Minibinder variants against a Paenibacillus macerans winged helix-turn-helix protein

The target was a winged helix-turn-helix domain-containing protein from Paenibacillus macerans, possibly a single domain of it. Its site combined helical faces, neighbouring loops and a strand. All structures and binding outcomes here were computed, and none came from an assay.

Target sequence: MKNDLPCALSHSEILLLTRLTENLGHIVRYNELLSVLFTEISVSDLQVYISRLRKKIEENPRKPKYLISIKGIGYMLMANRK

Starting binder, an 83-residue helical design: EEEEEEIKEMMKEMMKKLKKLQRKIEKKLVKAEEEGGEEDEEELKLLSQLYLAFLIAYLKLEDKGPGFYDKVEKVLLKIFFIV

The predicted pose of the binder on its target:
């Protein structure tokens, strides 16, 4: 049996993920995501955190299904079924 | 097909517990930033692992349906001690 617990989240990853989860199924704009962090970062730095989160939640991080980029606007965490 | 309704109710409960876990994590996160206690950081680490595991289970259960339930059960047992 594989380890069922994923890696721990950093403080920044926690803040971003919880805001995305609060707004599950809705776009969270870049400025809103940046606003939750204790330190100011750029949008390009945000992309690094999103990439790390994808590695922890996506089945294939290169083809994300749950944590979706909405180009030019922000990110969305989806619990969508078809 | 009755099992789909049972799973839906379980997922509502999962989301409630996820929100409770989030609130606990947020309190610990603020405390850790203010005080920097080693014990608070260790607890925060464990809580964040449980939060992520529970969220992943929720997303996969929504996506894949009831066939994923057996893998979720282990995570649910750990989460119950937080509520």
């Amino acid at each position: 049996m594989k380890n069922d617990l994923p890696c721990a989240l950093s403080h920044s990853e926690i803040l971003l993920l919880t805001r995305l989860t609060e707004n599950l199924g809705h776009i969270v704009r870049y400025n809103e995501l940046l606003s939750v962090l204790f330190t100011e970062i750029s949008v390009s730095d945000l992309q690094v955190y999103i990439s790390r989160l994808r590695k922890k939640i996506e089945e294939n991080p290169r083809k994300p299904k749950y944590l979706i980029s909405i180009k030019g606007i922000g990110y969305m965490l989806m619990a969508n079924r078809k | 097909e009755e099992e789909e309704e049972e799973i839906k109710e379980m997922m509502k409960e999962m989301m409630k517990k996820l929100k409770k876990l989030q609130r606990k994590i947020e309190k610990k996160l603020v405390k850790a930033e203010e005080e920097g206690g080693e014990e608070d950081e260790e607890e925060l680490k464990l809580l964040s692992q449980l939060y992520l595991a529970f969220l992943i289970a929720y997303l996969k259960l929504e996506d894949k349906g009831p066939g994923f339930y057996d893998k979720v059960e282990k995570v649910l047992l750990k989460i119950f001690f937080i509520v």

Each variant was built on and compared with the reference, the best design up to that point. Mutations always refer to the binder.

E41F + Y58P + K74Q was predicted to bind much more loosely, and no reliable complex emerged. Binder Glu41 had hydrogen-bonded to target His11, which phenylalanine cannot do, while Tyr58 had only grazed the target and Lys74 had no lasting contact. The proline may also have disrupted the binder's second helix.

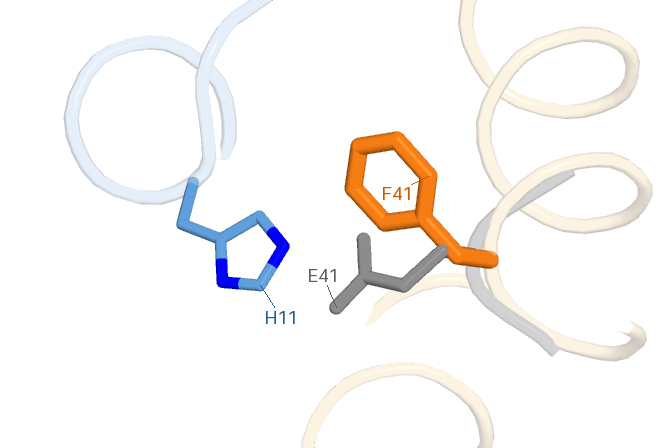
E41F near target His11, overlaid on the reference pose, with the old side chain gray, the new one orange and target residues blue. Only one of the repeated predictions is pictured each time, with dashes for its possible hydrogen bonds; the description keeps to bonds found in a majority of the models.

Predicted affinity following L18F + I25Q fell sharply, with no dependable pose. Binder Ile25 had rested on target Ile14, a greasy surface probably ill suited to glutamine. Leu18 had no stable target contact, so enlarging it may instead have disturbed the binder's own packing.

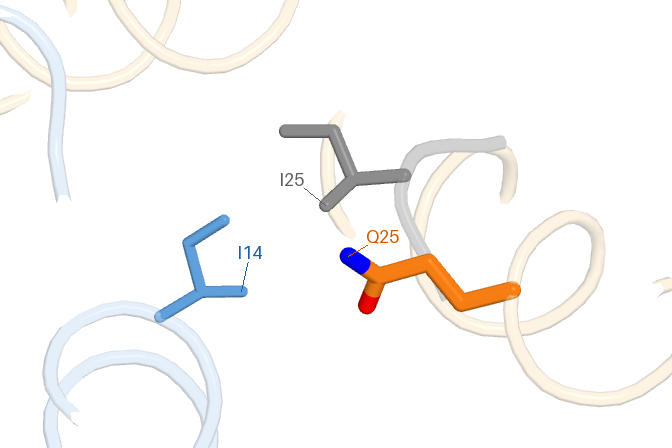
I25Q beside target Ile14, overlaid on the reference pose.

E3M + Y51F lowered predicted affinity. Binder Tyr51, in the second helix, had packed against target Leu17 and Thr18 and hydrogen-bonded to Thr21. Phe51 touched Leu17 and Thr21 but lacked the hydroxyl for that bond. Position 3 stayed clear of the target, and neither mutation's share was isolated.

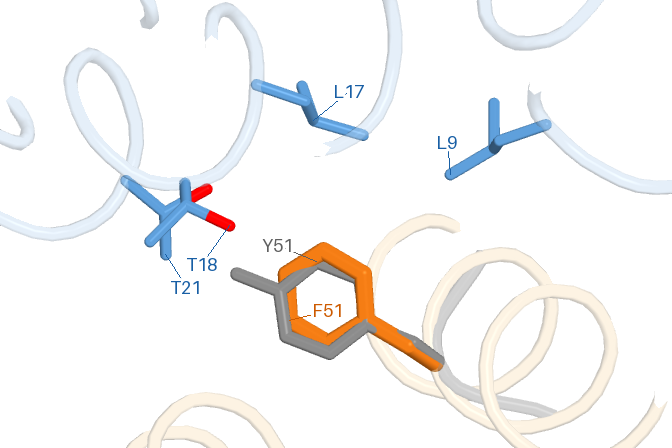
Y51F among target Leu9, Leu17, Thr18 and Thr21.

With K45D + Y51F, modelled binding went far down. Binder Lys45 had lain against target Ala8, which the shorter aspartate only brushed. Phe51 packed on target Leu17, Thr18 and Thr21, but binder Gln22 and Ser48 lost hydrogen bonds. The steeper drop than with E3M + Y51F suggested a cost from Asp45.

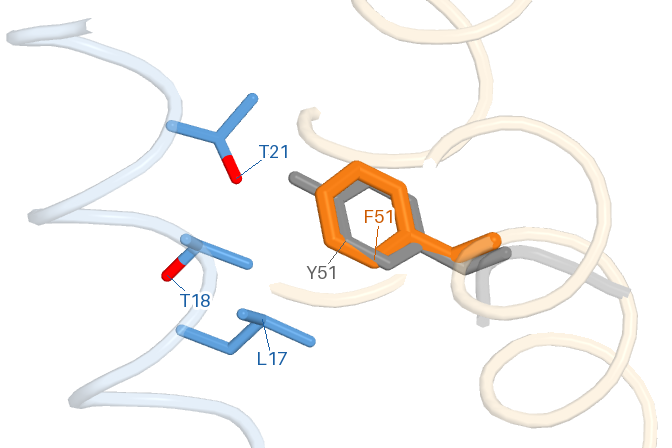
Y51F with target Leu17, Thr18 and Thr21.

As far as predicted binding went, R23K + K60R was about neutral, and the reference stayed. Both mutations preserved a positive charge. Binder position 23 remained off the interface, while position 60 traded packing on target Glu59 for Tyr66.

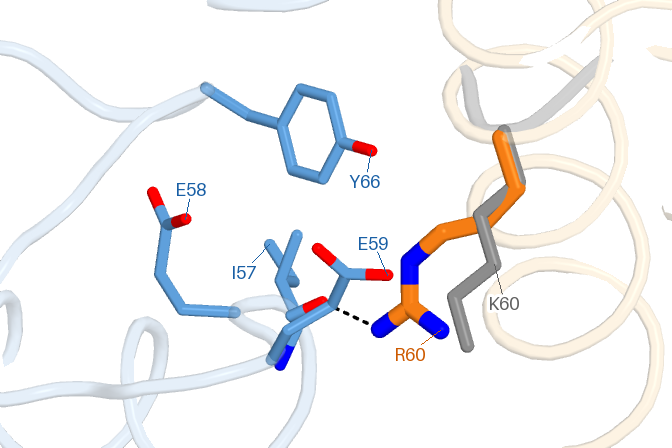
K60R near target Ile57, Glu59 and Tyr66.

Y51W + I56V + L59Q was expected to bind far more loosely and gave no convincing pose. All three sat on the contact face of the binder's second helix. Tryptophan may have crowded target Leu17 and Thr21, valine offered less reach toward Ile57, and glutamine put a polar group where leucine had covered Tyr66 and Ala79.

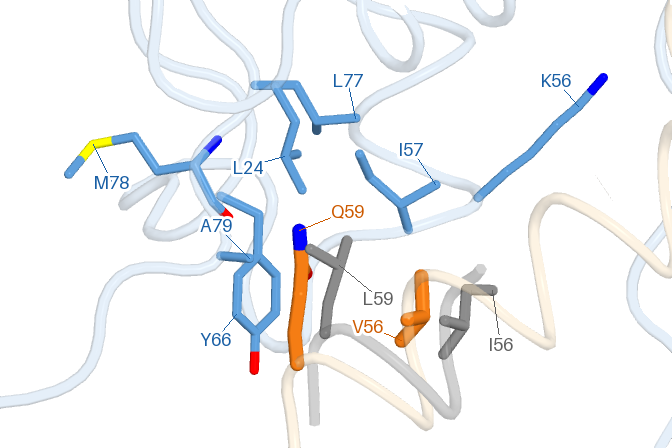
L59Q and I56V near target Ile57, Tyr66 and Ala79, overlaid on the reference pose.

Computed affinity following Q22I + Y51F + L76Y increased, and this variant became the reference. In the first helix, binder Gln22 had touched target Thr18 and hydrogen-bonded to Glu22. Ile22 packed on Thr18 and Thr21, next to Phe51 on Leu17 and Thr21. Tyr76 made no lasting target contact. Since Y51F had also appeared in two poorer variants, its value may have depended on a nonpolar neighbour sharing the threonine methyl groups.

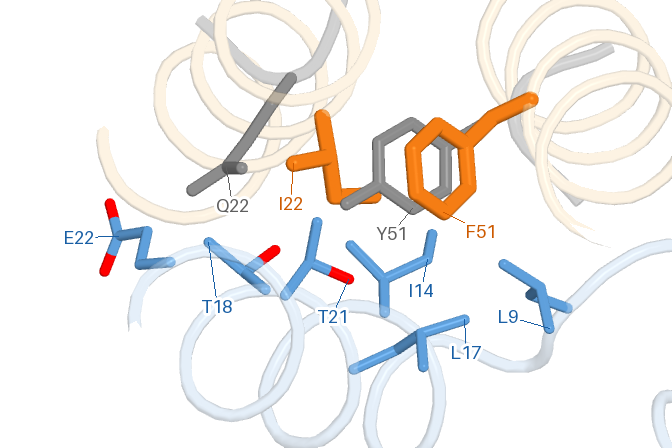
Y51F and Q22I around target Leu17, Thr18, Thr21 and Glu22.

M15I + E26D + L55P cut predicted affinity drastically, leaving no trustworthy complex. Binder Met15 had touched target Leu24, and Glu26 had reached Thr18. The likeliest cause was proline at 55, which could both distort the second helix and remove leucine's packing on target Leu17 and Leu77.

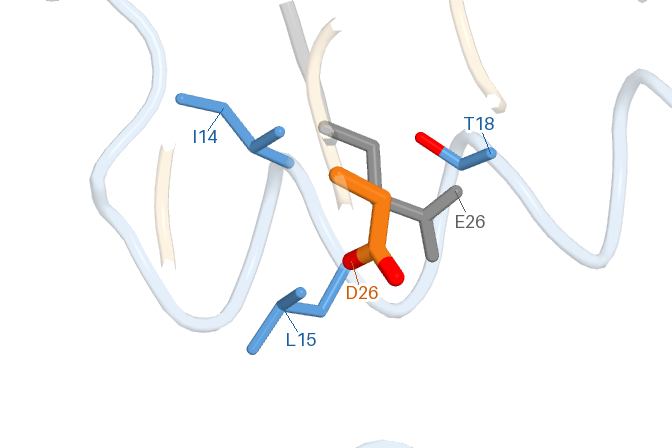
E26D near target Ile14, Leu15 and Thr18, overlaid on the reference pose.

With Q49L + L52E, modelled binding went down steeply and the pose became uncertain. Leucine could not keep binder Gln49's hydrogen bond to the target Pro6 backbone. Binder Leu52 had nestled against target Pro6, Leu9 and Lys56, a largely nonpolar spot where burying a carboxylate was probably costly despite the lysine.

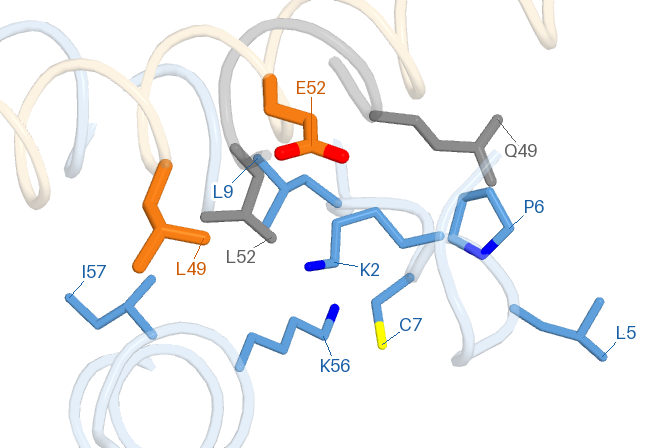
L52E and Q49L near target Leu5, Pro6, Leu9 and Lys56.

For predicted binding, E39M + K60H was detrimental. Binder position 39 stayed off the target. His60 kept the lysine's packing on target Glu59, added Tyr66 and hydrogen-bonded to the Ile57 backbone, while binder Leu29 lost target Phe38. The local gains left the decline unexplained.

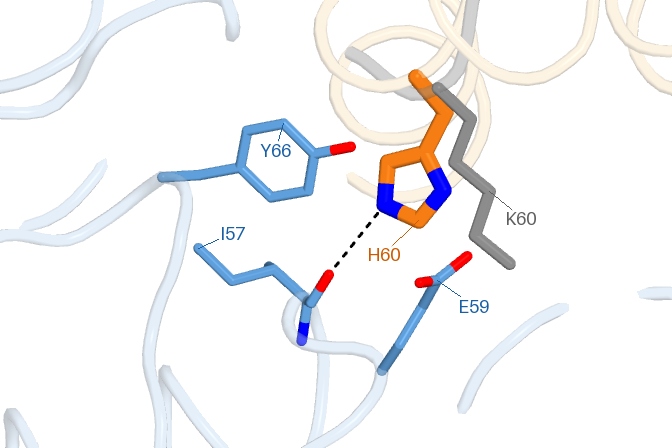
K60H with target Ile57, Glu59 and Tyr66.

A32V + Q49A was predicted to bind more tightly and became the new reference. Binder Val32 just reached target His11, where alanine had no stable contact. Ala49 gave up glutamine's packing on target Leu5 and Ala8 and its bond to Pro6, merely grazing Ala8, while binder Tyr58 gained packing on target Arg81. A small, helix-favoring residue at 49 may have let the binder settle differently, though neither mutation was tried alone.

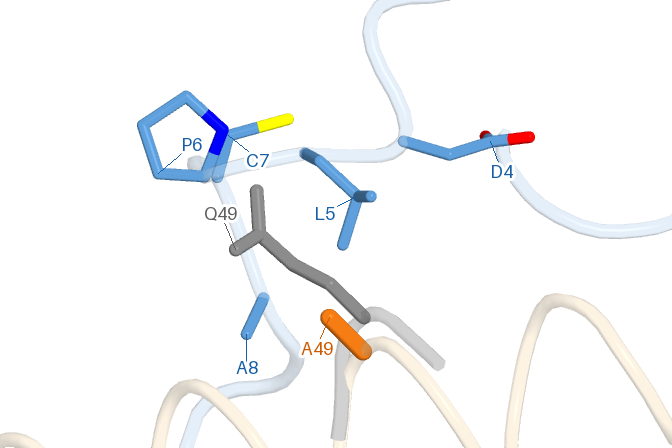
Q49A beside target Leu5, Pro6 and Ala8.

Predicted affinity following E42R + F68A + E73K was roughly maintained, and the variant was not kept. None of these binder positions held the target before or after, which probably explained the tolerance of two charge reversals. Binder Tyr58 lost its backbone hydrogen bond to target Arg81 without evident net cost.

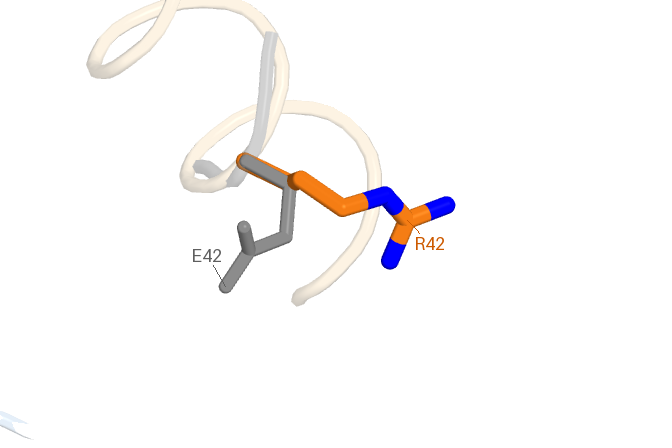
E42R, with no target residue close enough to be drawn.

M15D + K19N + A49F lowered computed affinity. In the first helix, binder Met15 had packed on target Thr21 and Lys19 on Glu22. The shorter Asp15 lost contact and Asn19 only skimmed those residues, suggesting that reach mattered. Phe49 found no stable partner despite its size.

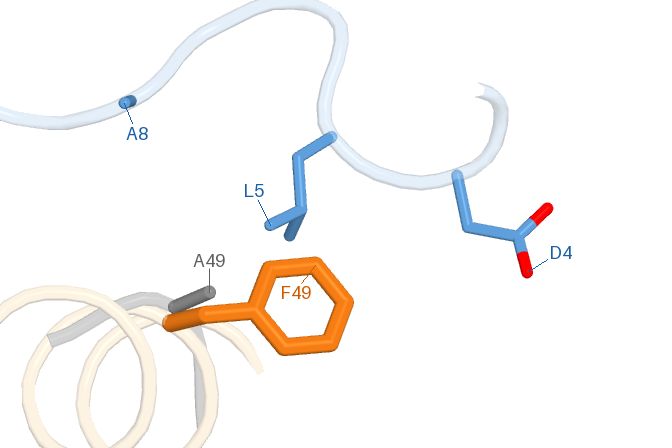
A49F near target Asp4, Leu5 and Ala8.

With I56A + L61Y + E62S, predicted binding went down. Binder Ala56 no longer reached target Ile57, and Tyr61 lost the backbone hydrogen bond that Leu61 had made to target Arg81. Ser62, in the same binder loop, bonded to target Asn80 in place of glutamate's salt bridge to Lys65 and hydrogen bond to Tyr66. Any of these losses could have contributed.

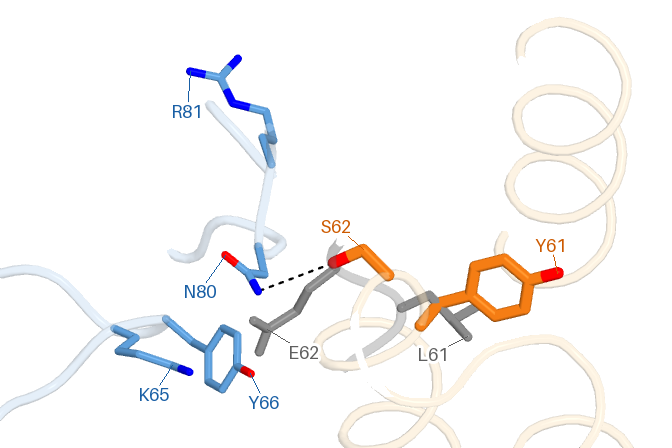
E62S and L61Y near target Lys65, Tyr66, Asn80 and Arg81.

In the model, S48R + L52Y + L59F was strongly detrimental to binding. Binder Ser48 had fitted against target Leu9 and Ile14, Leu52 against Leu9 and Lys56, and Leu59 against Tyr66 and Ala79. The binder adopted a different pose in which none of the replacements held contact, suggesting too much bulk for this closely packed face.

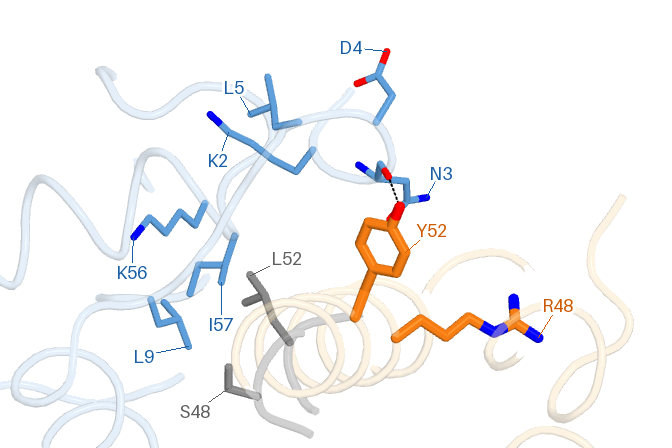
L52Y and S48R near target Leu5, Leu9, Lys56 and Ile57.

L29F + E62D was expected to bind more loosely. Binder Phe29 kept leucine's contacts with target His11, Ile14 and Leu15 but lost Phe38. Asp62, one methylene shorter than glutamate, lost target Lys65 and Tyr66 and only brushed Asn80 and Arg81. Shape and reach seemed to matter even with the chemistry conserved.

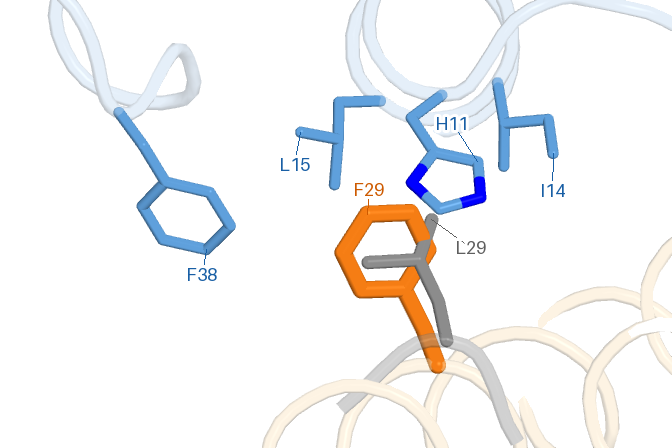
L29F among target His11, Ile14, Leu15 and Phe38.

The best design overall carried Q22I + A32V + Q49A + Y51F + L76Y. It was predicted to bind better than the start, with a confidently modelled interface.

Final binder: EEEEEEIKEMMKEMMKKLKKLIRKIEKKLVKVEEEGGEEDEEELKLLSALFLAFLIAYLKLEDKGPGFYDKVEKVYLKIFFIV

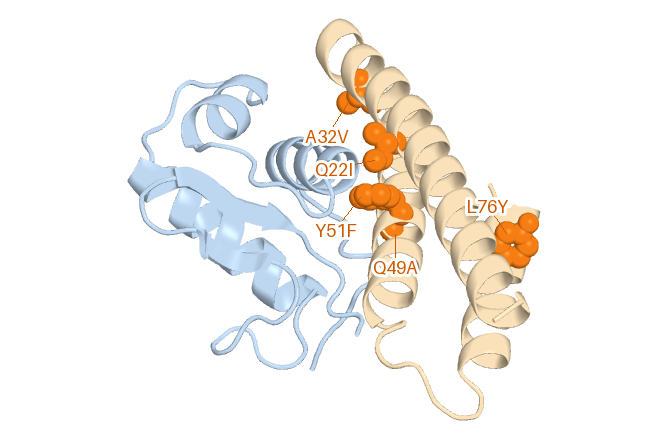
The final complex, with the target pale blue, the binder pale orange and side chains that differ from the start as orange spheres.

The predictions favored an unbroken second helix with closely fitted, mostly nonpolar side chains. Binder Leu44 and the small Ser48 covered target Ile14, Leu52 met Leu9, Leu55 met Leu17 and Leu77, Ile56 met Ile57, and Leu59 met Tyr66 and Ala79. Around target Thr18 and Thr21, they favored binder Ile22 and Phe51 together, with long side chains at 15 and 19 nearby. Binder Leu29 suited the target's Leu15 and Phe38 patch, and alanine sufficed at 49.

At the edges, the favored design kept binder Glu33 and Glu41 bonded to target His11, Glu62 reaching target Lys65 and Tyr66, and Tyr58 and the Leu61 backbone holding target Arg81. The models argued against proline in the second helix, polar or charged replacements at binder positions 25, 52 and 59, extra bulk at 29, 48, 52 and 59, and shorter side chains at 45, 56 and 62. These preferences were inferred from mutations made in combination.